# A nanobody against a helical face of a sorting nexin domain

A lone glutamate stands among the leucines, aromatic rings and basic side chains of a helical site on the target, a nematode sorting nexin/Vps5-like C-terminal domain-containing protein. The binder is a 120-residue nanobody, numbered sequentially rather than by an antibody scheme. Every structure and outcome here is computed, not measured.

Target sequence: MQDLLYRRLRCLANYEAANKNLERARGRNKDIQKAETEQQEACKKFEDISALAKTELKDLKKRRVLAFKKNLADLADLEIKHAKV

Starting nanobody: QVQLVESGGGLVQPGGSLRLSCAASGFTLSDYTMSWVRQAPGEGFEWVSSIFSNGMTRDGDSAKGRFTTSRDDAKNTLYLQMSNLQPEDTGVYYCATVTRDSSGYEELSWGQGTQVTVSS

Folding the sequences together gives this model.
Amino acid sequence: MQDLLYRRLRCLANYEAANKNLERARGRNKDIQKAETEQQEACKKFEDISALAKTELKDLKKRRVLAFKKNLADLADLEIKHAKV
Amino acid sequence: QVQLVESGGGLVQPGGSLRLSCAASGFTLSDYTMSWVRQAPGEGFEWVSSIFSNGMTRDGDSAKGRFTTSRDDAKNTLYLQMSNLQPEDTGVYYCATVTRDSSGYEELSWGQGTQVTVSS
Repeated sequence: MQDLLYRRLRCLANYEAANKNLERARGRNKDIQKAETEQQEACKKFEDISALAKTELKDLKKRRVLAFKKNLADLADLEIKHAKV
Repeated sequence: QVQLVESGGGLVQPGGSLRLSCAASGFTLSDYTMSWVRQAPGEGFEWVSSIFSNGMTRDGDSAKGRFTTSRDDAKNTLYLQMSNLQPEDTGVYYCATVTRDSSGYEELSWGQGTQVTVSS
């Protein structure tokens, strides 16, 4: 699995953990503001990595097309070399 | 041990619908954020959607308005309802999660995937 996908899934898991911690803080009526800050930070990290992943997916699609064209050119050159035997 | 098994894929015509299933074992899936991801032939992985333990969902751009993620906690099973499928939705669909053990070690788990093919 791609590194950016793993980071995005991990950010989602961290956001889940922050939401649970906020629920617990509200239940004991203690440390609520700290838990709210941590939840907001986790949400922002997920949003930031999601924007980066979107850009990288577009770039990967472009690079794959270029690599495919190069691989076809390299295969044709190799076949020419073998035909000169 | 943690296992995820996807099923429900198949061949459909454009505009068609499918419901994918992901049976989880070795953990209670409603305690974790569960995600659907996909990989089209010759492309990288794309995040499709996620569902949190509280039932809220987050959708990727490709899923908005067409796909619905849900779960059945009694069956420990995650679902992806897909509608209005198009050829660009063709690919292998995986369910995935990040779990942590008691020592804080993270592990990404996902299944073998299920093939969805949308062909006119």

In the starting model, CDR1 and CDR2 meet the target around that glutamate, E16. CDR3 lies along target Y6, L9 and R10, while the nanobody's framework residues F45 and W47 cover target L5 and L12, respectively. Each mutant is made from the incumbent, the best design so far, and compared with it. Mutations always refer to the binder.

## The loops along the first helix

In simulations of the complex, F52->A/R58->T/A96->G/R100->H binds far less favorably than the incumbent. No reliable pose emerges. The mutations remove the CDR2 ring that covers target L12, Y15 and E16, along with the arginines that hydrogen-bond to target Y15 and N14. Their separate costs are unknown.

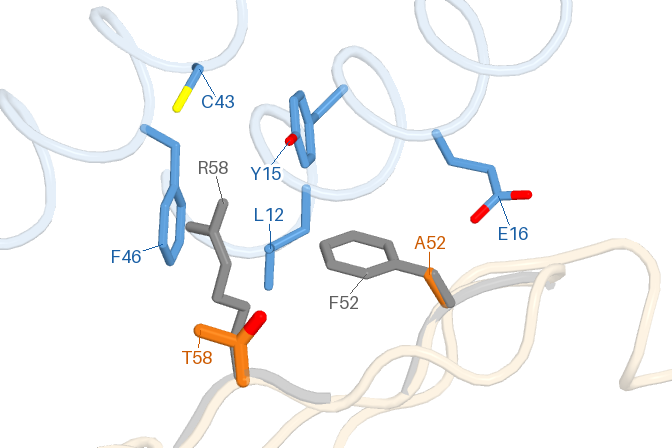
F52->A and R58->T are laid onto the earlier pose near target L12, Y15 and F46, with old side chains gray, new ones orange and target residues blue. In every panel, a dashed line is a polar contact in that particular model; a bond that most other predictions lack is treated as absent in the text.

The T33->A/R58->P/A96->P/V98->L mutant is predicted to bind better and becomes the incumbent. In CDR1, A33 trades a hydrogen bond to target E16 for packing against L12 and E16. In CDR2, P58 gives up the bond to target Y15 and rests on F46. In CDR3, P96 settles against target L9, and L98 spans Y6, L9 and R10, where valine touched L9 and A13. Broader nonpolar contact plausibly explains the gain, though no single mutation can be credited.

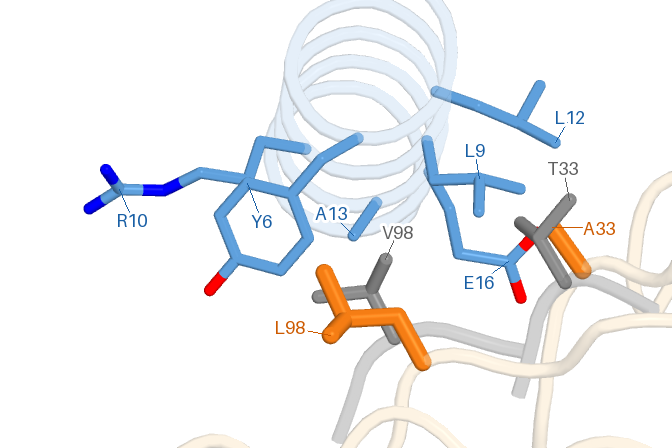
V98->L and T33->A are shown with target Y6, L9, R10, L12 and E16.

F52->H/S53->Q/R100->Y/E106->K sharply impairs predicted binding, and its placement is uncertain. In the incumbent, S53 hydrogen-bonds to target E16, while CDR3's E106 bonds to target Y6 and forms a salt bridge with R10. Lysine would put a positive charge beside that arginine, one possible cause among several.

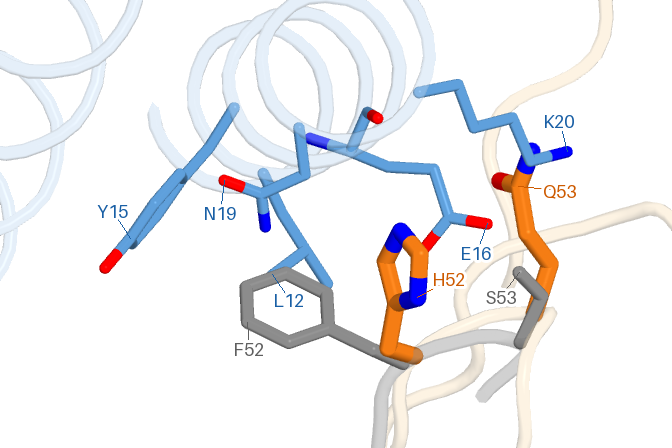
F52->H and S53->Q are superimposed on the earlier pose near target Y15, E16 and K20.

For D31->E/S53->D/P58->L/L98->I, the prediction is a large loss of affinity, with no trustworthy model of the complex. Aspartate at 53 would face the like charge of target E16, and isoleucine's earlier branching may fit the Y6, L9 and R10 patch less well. Either could contribute.

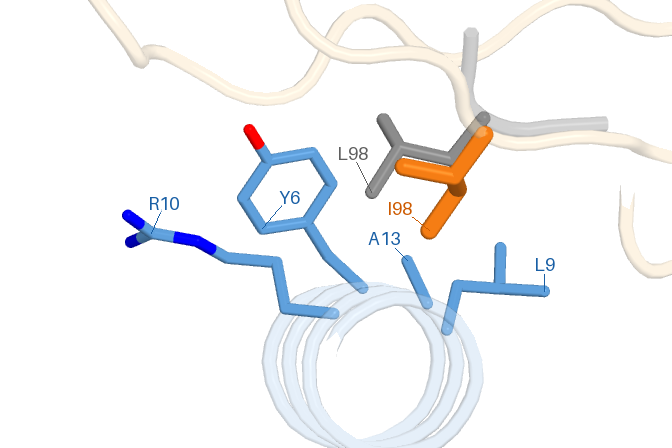
L98->I is placed on the earlier pose beside target Y6, L9 and R10.

## CDR2 and its neighbors

The computed verdict on S50->F is neutral for binding, so the incumbent stays. The CDR2 serine touches target L12, and the ring reaches F46 as well. However, binder F52 loses L12, P58 loses F46, and D59 loses its salt bridge to target R8. The ring seems mainly to replace contacts its neighbors already made.

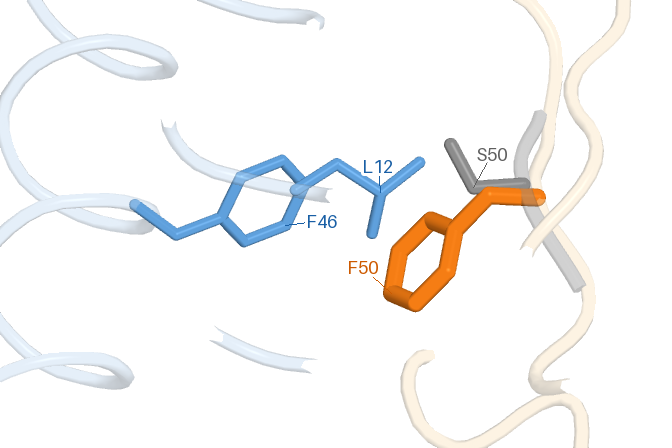
S50->F is shown beside target L12 and F46.

If the binder undergoes S53->Y, the complex is expected to form about as readily. Tyrosine keeps the backbone hydrogen bond to target E16 but loses serine's side-chain bond. It instead lies against E16 and K20 and bonds to E23, apparently an even exchange.

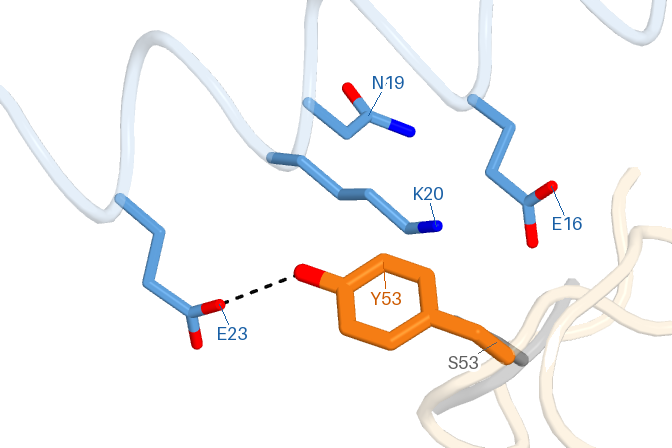
S53->Y is shown with target E16, K20 and E23.

In the modelled complex, P58->L binds about as favorably as the incumbent. Leucine covers target F46 as proline does. Binder D61 gains a salt bridge to target K54, while W47 loses target L5 and L9, and D59 loses R8. Since this mutation is harmless alone, it is unlikely to be the sole cause of the D31->E/S53->D/P58->L/L98->I loss.

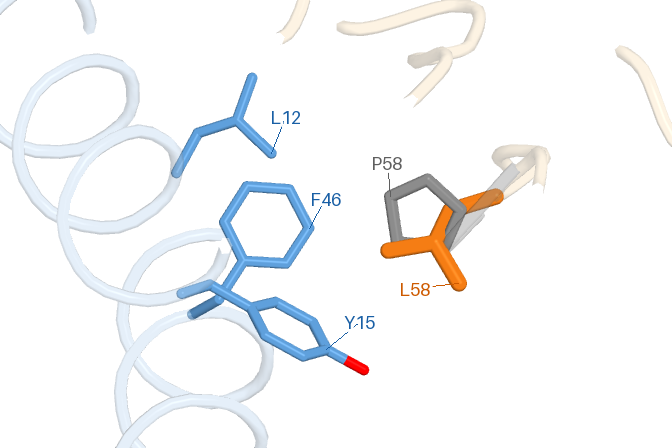
P58->L is shown near target L12, Y15 and F46.

The Y32->R/F52->Y/P58->E/R100->T mutant is predicted to bind about as well. Y52 keeps phenylalanine's contacts, R32 in CDR1 only grazes target E16 as tyrosine did, and E58 barely reaches F46. T100 loses the hydrogen bond to target N14 but also removes a positive charge near R10, effects that may offset each other.

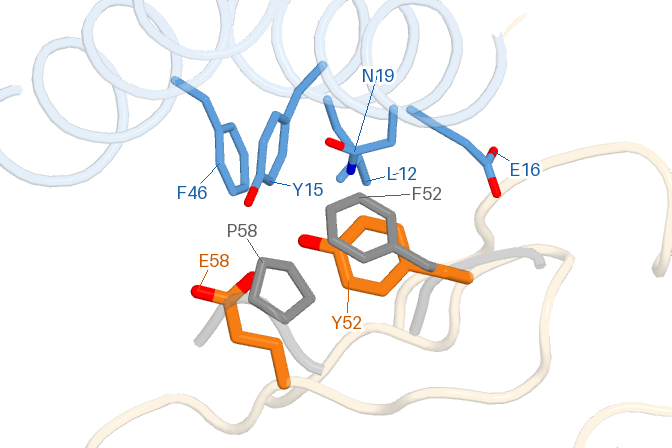
F52->Y and P58->E are shown with target L12, Y15, E16 and F46.

## CDR3 and CDR1

L98->E impairs predicted binding. Glutamate forms a salt bridge with target R10 but abandons leucine's packing on Y6 and L9. Binder R100 and E106 also lose their hydrogen bonds to target N14 and Y6. This isolated change suggests that nonpolar coverage here is worth more than an added charge pair.

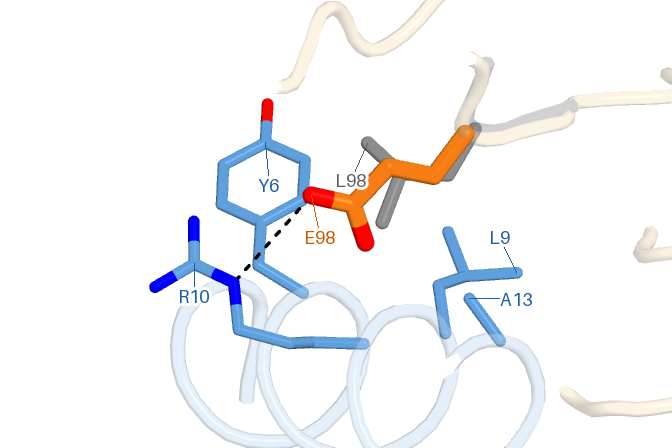
L98->E is shown beside target Y6, L9 and R10.

D31->F probably makes no real difference to predicted affinity. Both residues hydrogen-bond to target K20 through the CDR1 backbone, which would explain why such different side chains are interchangeable.

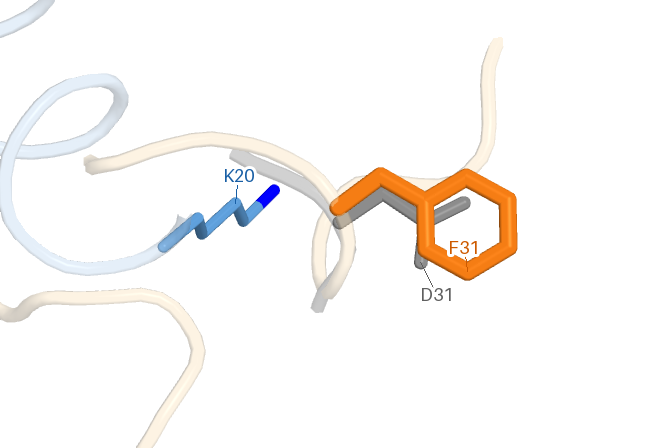
D31->F is shown next to target K20.

For D31->G/M56->G/P96->A/R100->K, the computed verdict is again neutral. G31 loses the bond to target K20, K100 loses the bond to N14, and position 56 in CDR2 has no lasting contact before or after. A96 still packs against target L9. Neither lost bond appears essential, nor does the proline.

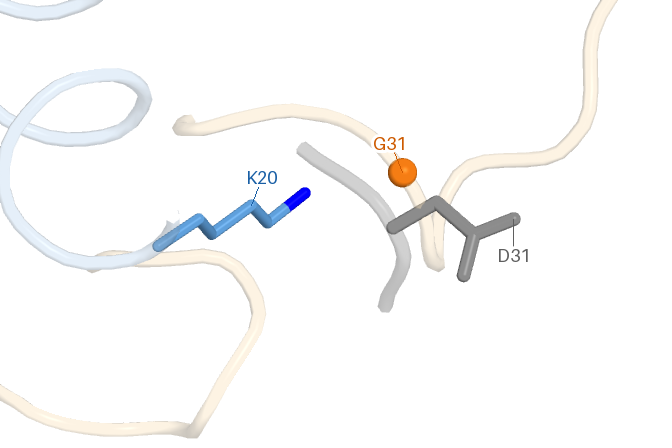
D31->G is shown next to target K20.

With S35->Y/D59->A/P96->M/R100->N, the complex is expected to form far less readily, and no convincing pose is found. S35 in CDR1 lies just within reach of target L9 and L12, and P96 already touches L9, so larger residues may crowd this space. Alanine at 59 also rules out the salt bridge to target R8.

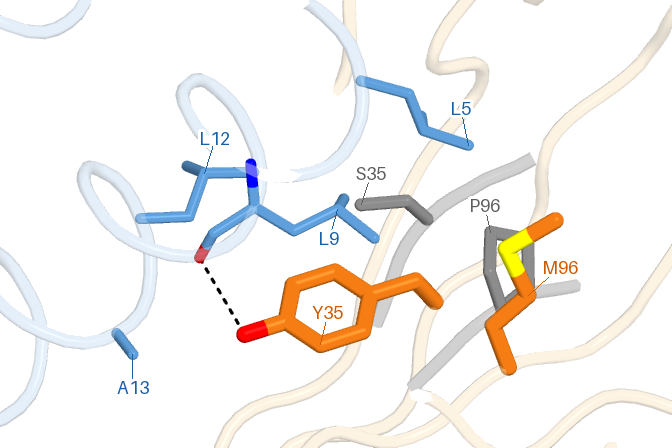
S35->Y and P96->M are shown near target L5, L9 and L12.

In simulations, D31->N/S35->W/S53->E/P96->M likewise binds far less favorably and has no dependable pose. Enlarging 35 and 96 together again suggests crowding, but E53 also brings a negative charge toward target E16, so the cause remains unresolved.

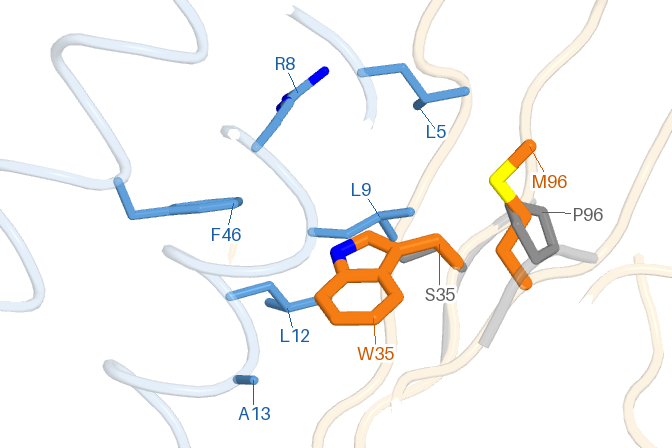
S35->W and P96->M are laid onto the earlier pose near target L5, L9 and L12.

## The two ends of the first helix's contact surface

The P96->A/L98->I/E106->L/L108->I mutant is predicted to bind much worse, with its position on the target undetermined. All these CDR3 residues face target Y6, L9 or R10. Leucine at 106 can make neither the hydrogen bond to Y6 nor the salt bridge to R10, and L98->I appears in a second large loss. Neither is tested alone.

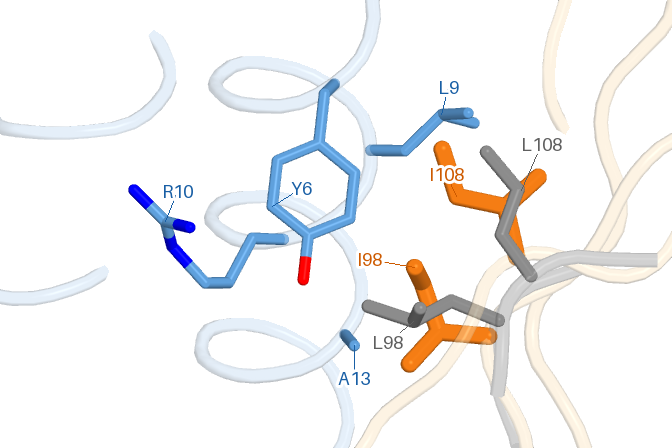
L98->I and L108->I are shown with target Y6, L9 and R10.

F52->T/S53->G/D59->G/R100->F leaves predicted binding about where it was. T52 retains only target Y15, G53 keeps the backbone bond to E16, and G59 forfeits the salt bridge to R8. Meanwhile F100 packs against target A13, binder W47 reaches F46, and P58 reaches Y15, perhaps in compensation. An aromatic residue at 52 is evidently dispensable in this setting.

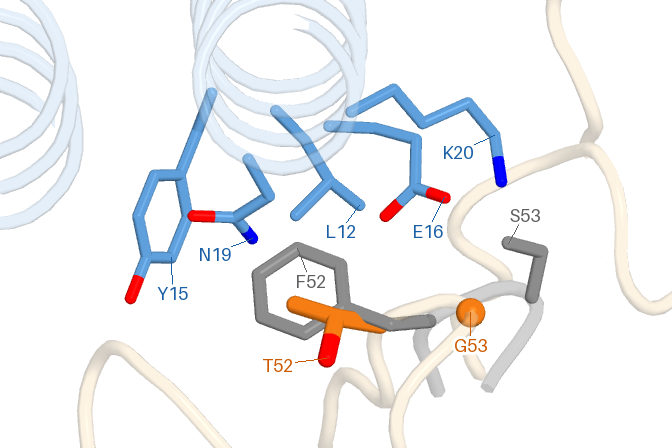
F52->T and S53->G are shown near target L12, Y15 and E16.

The forecast for F52->Q/S53->A/L98->W/L108->V is a large drop in affinity, without a credible pose. Tryptophan may be too bulky for leucine's place against target Y6, L9 and R10, while valine shortens the side chain meeting Y6. The CDR2 mutations further obscure the cause.

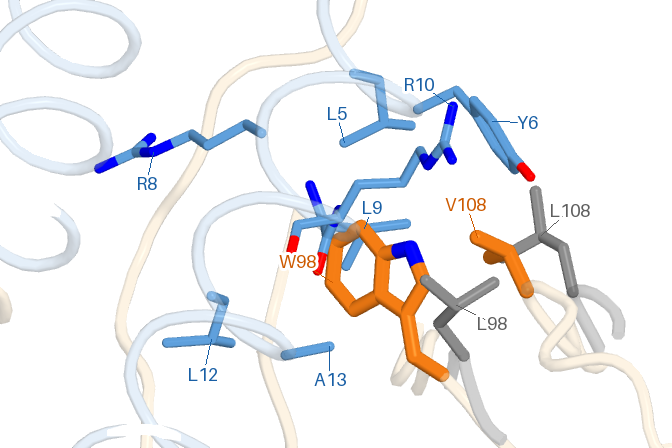
L98->W and L108->V are superimposed on the earlier pose near target Y6, L9 and R10.

The computed verdict on L108->I is stabilizing, and this mutant becomes the incumbent. Leucine touches only target Y6, whereas isoleucine packs against L5, Y6 and L9. Binder E43 gains a salt bridge to target R64 and E106 packs against Y6, though the D59 and R100 bonds to target R8 and N14 disappear. The side chain is no larger, so shape is the likely advantage. The earlier loss involving L108->I therefore probably depends on the accompanying mutations.

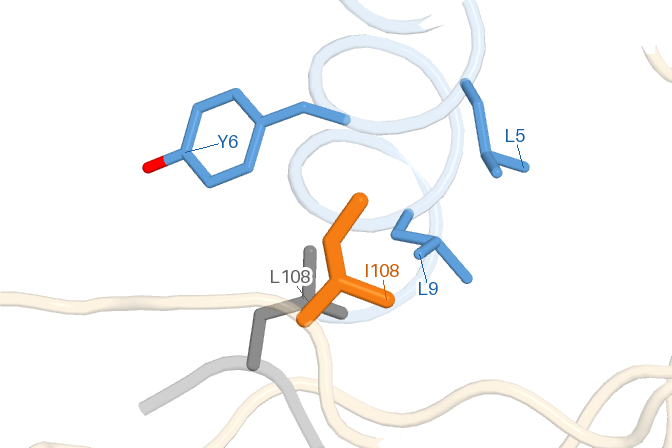
L108->I is shown with target L5, Y6 and L9.

If the binder undergoes Y32->E/M34->I/S50->K/I108->W, the complex is expected to form far less readily, and its geometry cannot be trusted. K50 would put a charge against target L12, E32 would lie near the acidic E16, and W108 may overfill isoleucine's space. The original M34, in CDR1, only brushes target L12.

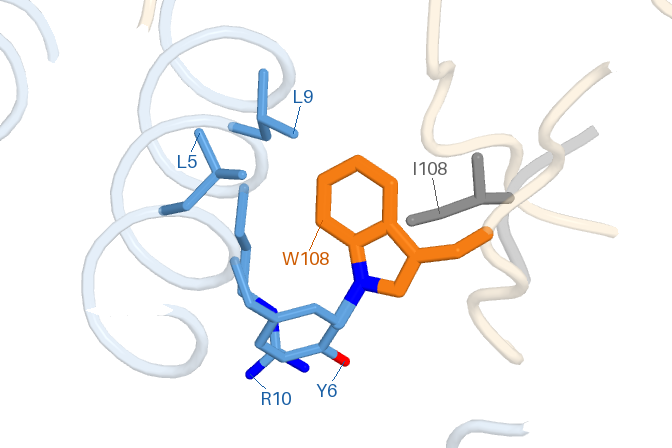
I108->W is shown near target L5, Y6, L9 and R10.

In the modelled complex, D31->S/F52->L/T57->R/Y105->G binds more favorably and becomes the incumbent. S31 keeps the backbone bond to target K20, and L52 holds Y15 and E16 but releases L12. Positions 57 in CDR2 and 105 in CDR3 make no persistent contact before or after. Binder R100 regains its bond to target N14, while I108 loses L5 and E106 stops packing against Y6. These contacts do not clearly explain the gain.

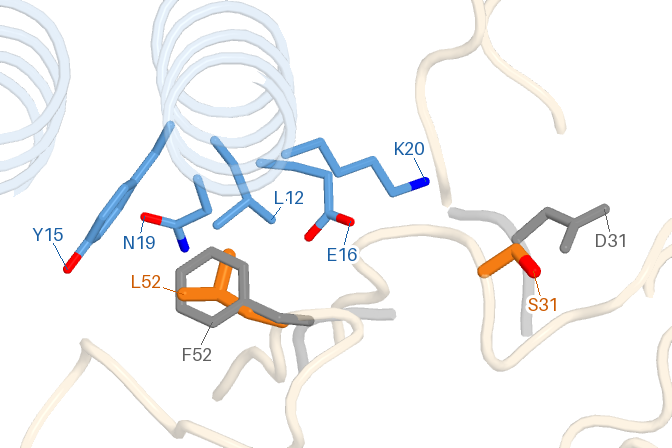
F52->L and D31->S are shown with target Y15, E16 and K20.

## The whole interface

This last incumbent is the best design overall. It carries T33->A/R58->P/A96->P/V98->L, then L108->I, then D31->S/F52->L/T57->R/Y105->G. Its predicted binding is far better than the starting nanobody's, although the modelled interface is only moderately certain.

Final nanobody: QVQLVESGGGLVQPGGSLRLSCAASGFTLSSYAMSWVRQAPGEGFEWVSSILSNGMRPDGDSAKGRFTTSRDDAKNTLYLQMSNLQPEDTGVYYCPTLTRDSSGGEEISWGQGTQVTVSS

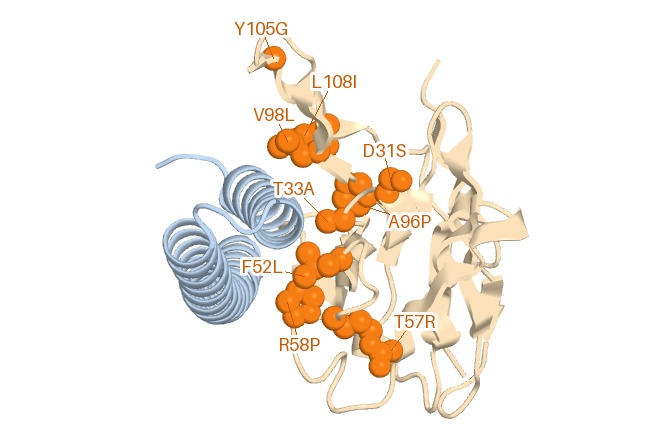
The final complex shows the target in pale blue and the binder in pale orange, with side chains that differ from the start as orange spheres.

The predictions favor well-fitted nonpolar side chains over target L5, Y6, L9 and L12. The clearest evidence supports leucine at binder 98 and isoleucine at 108. Small residues at 33 and 96 accompany them, and framework F45, W47 and W110 extend the covering, though these framework positions are never varied.

Around this patch, the favored designs keep binder E106 paired with target Y6 and R10, and a backbone hydrogen bond from 53 to target E16. Position 52 keeps contact with target Y15 using an aromatic residue, leucine or threonine, and proline or leucine at 58 covers target F46. Positions 31 and 100 accept varied side chains.

The predictions argue against trading the packing at 98 for a salt bridge. More tentatively, because these changes occur only in combinations, they disfavor bulky residues at 35, 96, 98 and 108, acids at 32 or 53 near target E16, lysine at 50, and loss of the glutamate at 106.